Biochemist: The target is a TNase-like domain-containing protein from Aminivibrio sp.

Target sequence: MEEAARSGAGLWSRSENRIFNPSQVWSEATVLAGSFVTVRMTLERVEERGRRILLSQGRLTVTAYRNSRTEALLGLRKGDRVTVRGKLVLSPRGCEIPVASFLQVSRDSDG

Starting binder sequence: NEEEMRKFVREFLEQVLEVLEKGKPSDVPRVARNVEQLLNIIKESKVDSEELKRSISAVKIRLKEASKNPGELEEVIELLKKNIKLLE

Backbone model:
Amino acid sequence: MEEAARSGAGLWSRSENRIFNPSQVWSEATVLAGSFVTVRMTLERVEERGRRILLSQGRLTVTAYRNSRTEALLGLRKGDRVTVRGKLVLSPRGCEIPVASFLQVSRDSDG
Amino acid sequence: NEEEMRKFVREFLEQVLEVLEKGKPSDVPRVARNVEQLLNIIKESKVDSEELKRSISAVKIRLKEASKNPGELEEVIELLKKNIKLLE
Repeated sequence: MEEAARSGAGLWSRSENRIFNPSQVWSEATVLAGSFVTVRMTLERVEERGRRILLSQGRLTVTAYRNSRTEALLGLRKGDRVTVRGKLVLSPRGCEIPVASFLQVSRDSDG
Repeated sequence: NEEEMRKFVREFLEQVLEVLEKGKPSDVPRVARNVEQLLNIIKESKVDSEELKRSISAVKIRLKEASKNPGELEEVIELLKKNIKLLE
């Protein structure tokens, strides 16, 4: 879709350099799904459900299968501010960013 | 759980409406694809609601037509408003 690439400059600019919060990413999920996004969020829940780690705020859930690359995510707590990078996908609860590594999630309170 | 899915679908359609009303026609093909993904999510869910499936399918069909014929976009907007109201 070569024509879309030229006319899609707005979408590219919108997602590539922009940091969303969960409300913003959800409000644009119909356009952003399928794209890599950067989201800054304040965790409302940190859960482990079976072998899955769930970090959520609002309609956005960051998910990971628990393994040696993602286990560190369980050290995060409600109230932590984090920046997440990953591919946005739709889910029954809203939208989701599956991550495969703790490297995709960083704490914002840098010392 | 059908109530949560109904709310999710209504909110999603409200987002589609906002995108179309703000006049970014270049987004229409992506929006149409993501509406199709939503229909697949509903079909694979345990929620058996013919109302939700009909609402999304109607929007999907009209969005695909509007991707090819931009003059039909206003009809999609009116269809969205109707479906959002029905899902209240």

Structural biologist: Every structure and outcome here is a computed prediction, with no experimental confirmation.

Biochemist: Is the variant with Asp27 to Phe, in the binder's second helix, predicted to bind worse than the starting design?

Structural biologist: No, better. The starting design has no reliable placement on the target, whereas Phe27 rests against target Val31. An aromatic ring probably suits that hydrophobic loop residue better than a carboxylate does. We keep it.

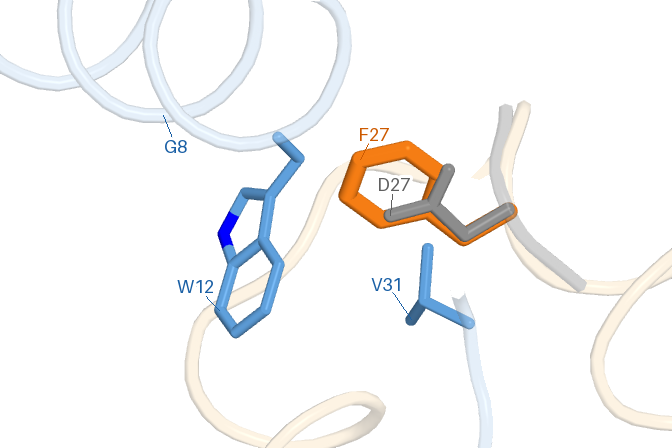
Asp27 to Phe near target Trp12 and Val31, with the old side chain in gray (superimposed on the new pose), the new in orange and target residues in blue. Each close-up shows one of several predicted models, with close polar atoms joined by dashes; the text goes by what most predictions agree on, which may be fewer bonds.

Biochemist: Does Phe8 to Thr, in the first helix, give better predicted affinity than the best design so far?

Structural biologist: Yes, far better. Phe8 lies against target Trp26 and Gly94. Thr8 packs against Trp26 and Pro92, and hydrogen-bonds to Arg59 and the Pro92 backbone. Elsewhere, binder Glu4 gains a salt bridge with target Arg93, while binder Met5 and Glu11 reach Pro92 and Trp26, respectively. A small side chain with a hydroxyl seems to let the helix settle in. Thr8 stays.

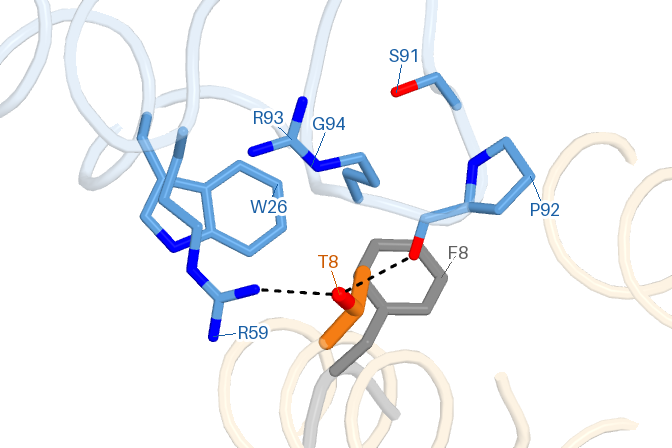
Phe8 to Thr among target Trp26, Arg59, Pro92 and Gly94.

Biochemist: True or false: Leu73 to Val, in the fourth helix, is predicted to favor binding.

Structural biologist: False; binding is about the same. Neither residue makes lasting contact with the target, so Leu73 remains.

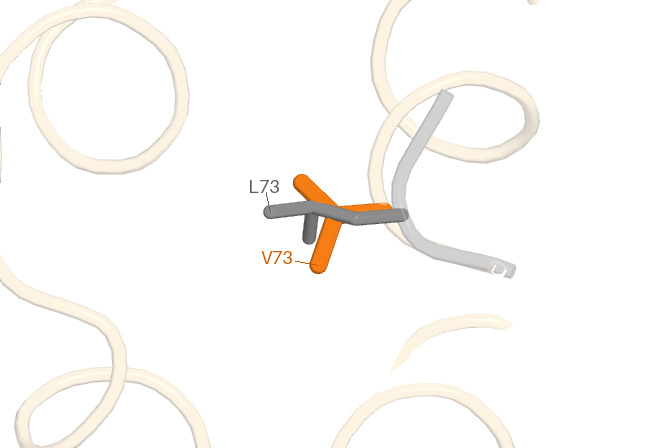
Leu73 to Val, with no target residue close enough to show.

Biochemist: Does Gln15 to Asn, in the first helix, weaken or strengthen the modelled grip?

Structural biologist: It strengthens it. Gln15 hydrogen-bonds to the backbone of target Trp26, Ala29 and Thr30, and touches Ser27 and Thr30. Asn15 retains only the Trp26 bond and the Ser27 contact. Those losses don't explain the gain, though the shorter amide may fit more comfortably. Asn15 is carried forward.

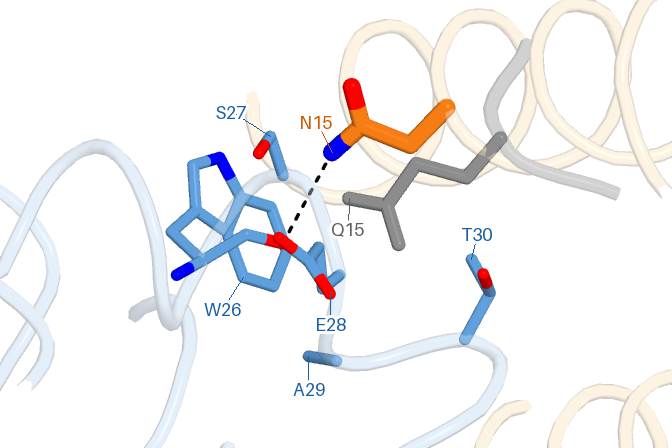
Gln15 to Asn beside target Trp26, Ser27, Ala29 and Thr30.

Biochemist: Does Arg30 to Lys, in the second helix, enhance predicted binding?

Structural biologist: No, it reduces it. Both side chains lie against target Val31, and binder Val19 replaces Val16 in touching target Thr30. That suggests a small shift, but offers no clear cause. Arg30 stays.

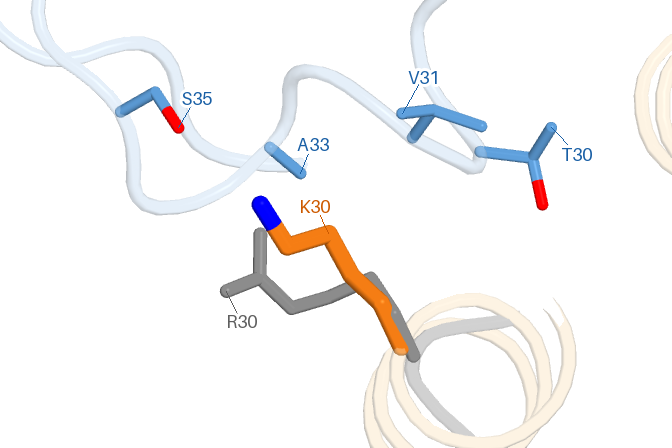
Arg30 to Lys near target Thr30, Val31 and Ala33.

Biochemist: Is the Arg30 to Trp variant expected to bind worse?

Structural biologist: Yes, far worse. Trp30 still touches target Val31 and even adds a hydrogen bond to its backbone, so the contacts don't account for the drop. Perhaps a bulky, rigid ring fits this loop less well than a flexible chain. We discard it.

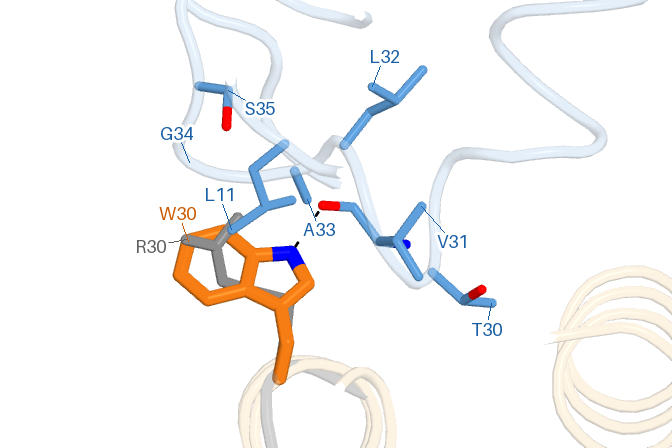
Arg30 to Trp beside target Thr30, Val31 and Ala33, with the old binder superimposed on the new pose.

Biochemist: Does Phe12 to His, in the first helix, improve predicted affinity?

Structural biologist: No, it is much poorer. Phe12 nestles against target Trp26, Thr30 and Leu90. His12 keeps only Trp26 of these, and hydrogen-bonds to the Ser91 and Gly94 backbone. Binder Thr8 also loses its packing with Trp26, and Glu11 its hydrogen bond there. New polar contacts apparently cannot replace a hydrophobic ring in this patch. Phe12 stays.

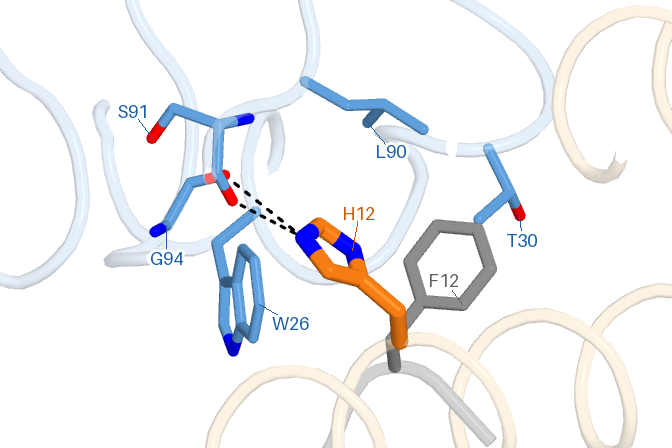
Phe12 to His among target Trp26, Thr30, Leu90, Ser91 and Gly94.

Biochemist: True or false: Met5 to Leu in the first helix, together with Ile41 to Val in the second, is predicted to favor binding.

Structural biologist: True. Leu5 touches target Pro92 as methionine does, and Val41 keeps isoleucine's contacts with Leu90, Ser91 and Pro92. Slightly more compact hydrophobic groups may suit this loop, but neither substitution can be credited separately. Both are kept.

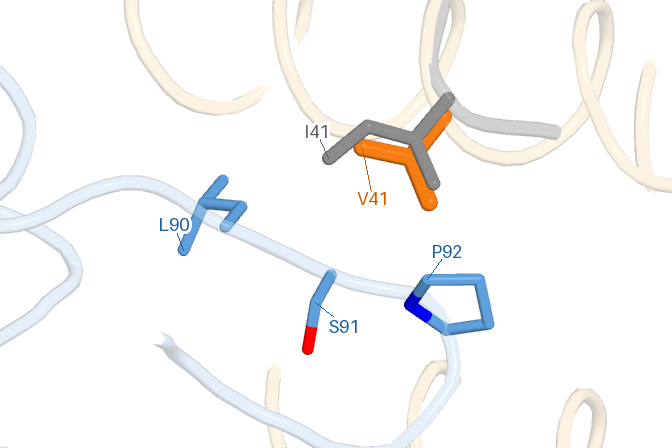
Ile41 to Val beside target Leu90, Ser91 and Pro92, with the old binder superimposed on the new pose.

Biochemist: Does Ile56 to Leu, in the third helix, loosen or tighten the predicted grip?

Structural biologist: Neither; it is essentially unchanged. The position has no persistent target contact with either residue, and Ile56 remains.

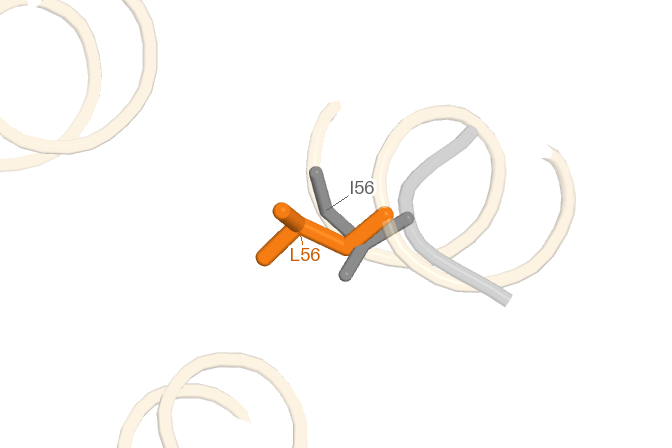
Ile56 to Leu, with no target residue within drawing range.

Biochemist: Does Arg33 to Glu, in the second helix, enhance modelled binding?

Structural biologist: No, it is about unaltered. Neither side chain steadily engages the target, which may be why reversing the charge is tolerated. Binder Arg30 gains a hydrogen bond to the target's Ala33 backbone, and binder Lys7 stops packing against Arg59. We keep Arg33.

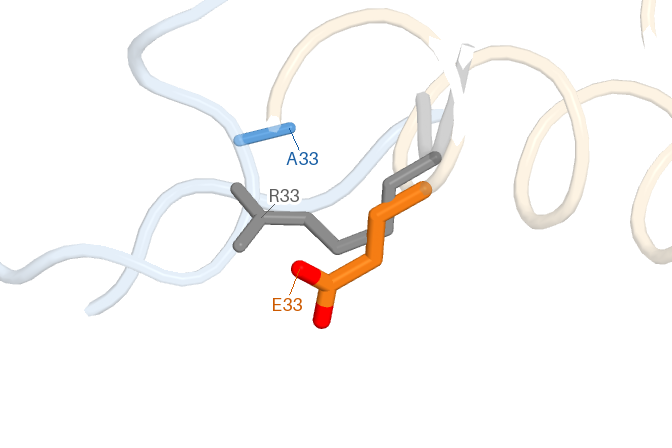
Arg33 to Glu near target Ala33.

Biochemist: Is the variant with Gln37 to Ala, also in the second helix, predicted to bind worse?

Structural biologist: No, about equally. Both residues only graze target Leu90, so the amide seems to contribute little. Gln37 remains.

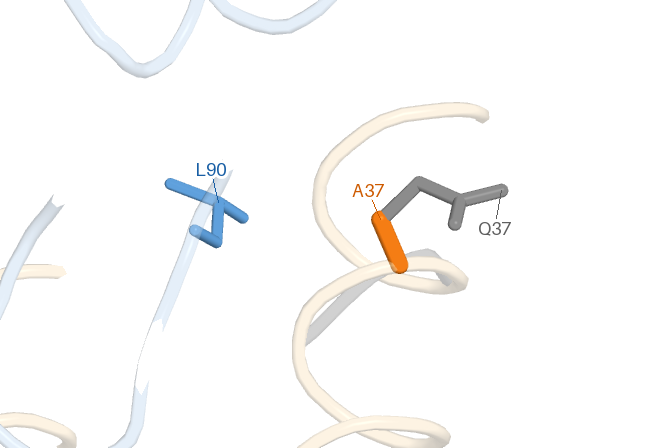
Gln37 to Ala near target Leu90.

Biochemist: Does Phe12 to Glu, combined with Val31 to Ala in the binder's second helix, give better predicted affinity?

Structural biologist: No, far poorer, and the binder can no longer be placed reliably. Binder Val31 only brushes target Thr30 and Val31, whereas Phe12 sits against Trp26, Thr30 and Leu90. A charge in that largely hydrophobic patch is the likelier cause, consistent with the histidine result, but this variant cannot separate the substitutions. Neither is kept.

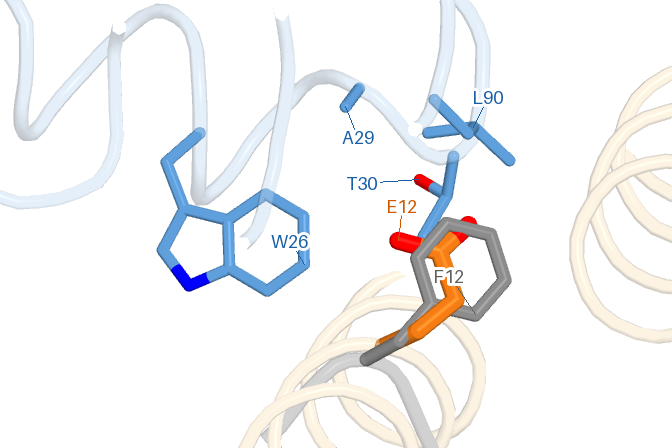
Phe12 to Glu near target Trp26, Thr30 and Leu90, with the variant superimposed on the earlier pose.

Biochemist: True or false: Thr8 to Asp would favor binding in the predictions.

Structural biologist: False; it strongly disfavors it, leaving no dependable pose. Aspartate might look like a partner for target Arg59, but Thr8 also packs against Trp26, Pro92 and Arg93 and hydrogen-bonds to the Pro92 backbone. A carboxylate lacks threonine's methyl and hydrogen-bond donor, and is probably costly to bury. Thr8 stays.

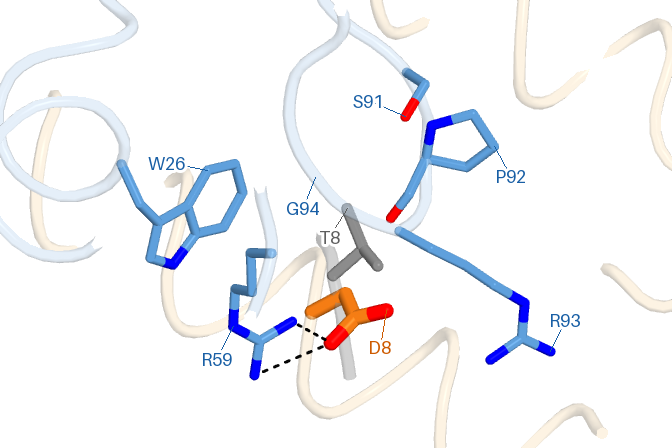
Thr8 to Asp among target Trp26, Arg59, Pro92 and Arg93.

Biochemist: Does binder Val31 to His weaken or strengthen the computed grip?

Structural biologist: It weakens it. Valine just skims target Thr30 and Val31, while histidine packs against both and hydrogen-bonds to Thr30. Despite the added contact, the larger polar ring may crowd the loop. We keep valine.

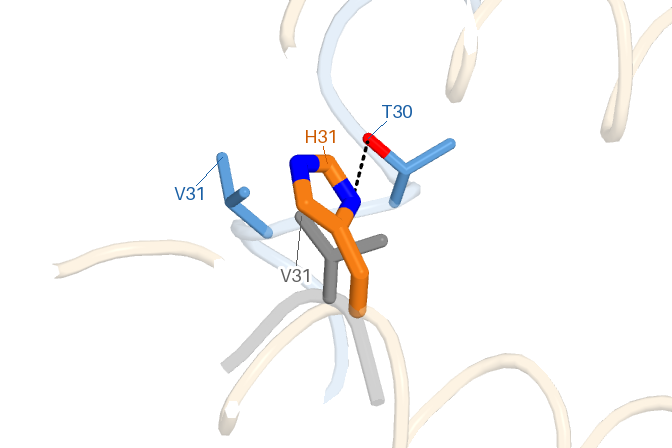
Binder Val31 to His beside target Thr30 and Val31.

Biochemist: Does Glu4 to Pro, in the first helix, enhance predicted binding?

Structural biologist: No, it hardly changes. Glu4 by now only brushes target Pro92 and Arg93, and proline brushes Pro92 alone. The earlier salt bridge seems dispensable, and proline is often tolerated near the start of a helix. Glu4 remains.

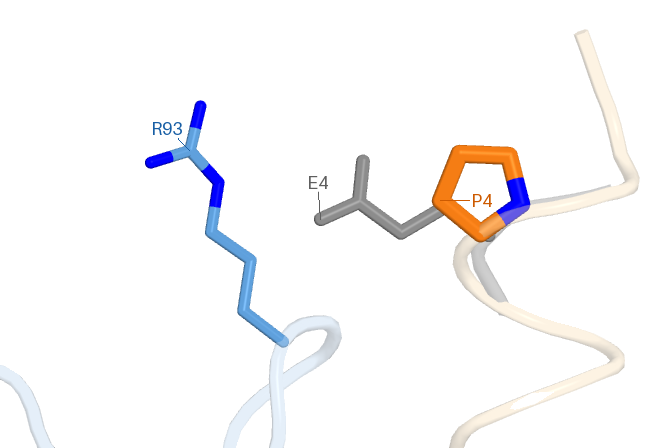
Glu4 to Pro near target Arg93.

Biochemist: With Leu5 and Val41 now present, is the Arg30 to Lys variant predicted to bind worse?

Structural biologist: No, about equally this time. Arg30 here touches target Trp12 and Val31 and hydrogen-bonds to the Val31 backbone, while lysine keeps only the Val31 packing. The contacts don't explain why lysine is unfavorable earlier yet neutral here, so any preference for arginine is tentative. Arg30 stays.

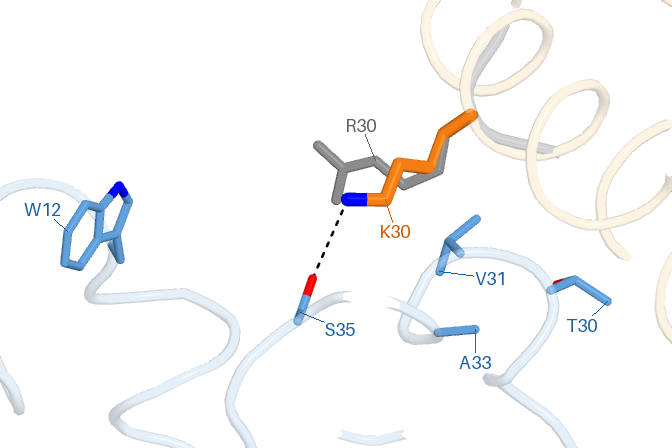
Arg30 to Lys near target Trp12, Val31 and Ala33.

Biochemist: Which design is best overall?

Structural biologist: The one combining Met5 to Leu, Phe8 to Thr, Gln15 to Asn, Asp27 to Phe and Ile41 to Val. It has a confidently modelled interface and far better predicted binding than the starting design.

Final binder sequence: NEEELRKTVREFLENVLEVLEKGKPSFVPRVARNVEQLLNVIKESKVDSEELKRSISAVKIRLKEASKNPGELEEVIELLKKNIKLLE

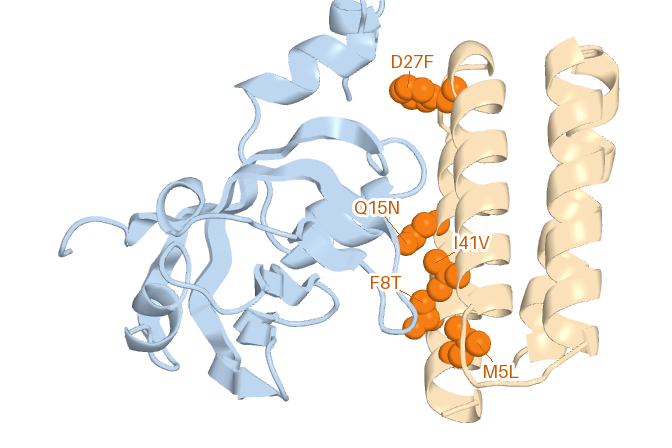
The final complex, with the target in pale blue, the binder in pale orange and the substituted side chains as orange spheres.

Biochemist: What does this target want from a binder?

Structural biologist: The predictions favor an interface built on the binder's first two helices. Position 8 suits small, uncharged threonine, which packs against target Trp26 while hydrogen-bonding to Arg59 and the Pro92 backbone. Position 12 suits a hydrophobic ring against Trp26, Thr30 and Leu90, and position 15 a short amide reaching the Trp26 backbone. Binder Glu11 supports these with a hydrogen bond to Trp26 and a salt bridge to Arg59.

Around that center, the predictions favor hydrophobic Phe27 and a flexible, positive residue at 30 against target Val31, with Leu5 and Val41 together against the Pro92 loop. Binder positions 4, 33, 37, 56 and 73 tolerate the substitutions tried. The choices to avoid are bulk or negative charge at 8, polar replacements at 12, tryptophan at 30 and histidine at 31. Extra hydrogen bonds alone do not guarantee better predicted binding.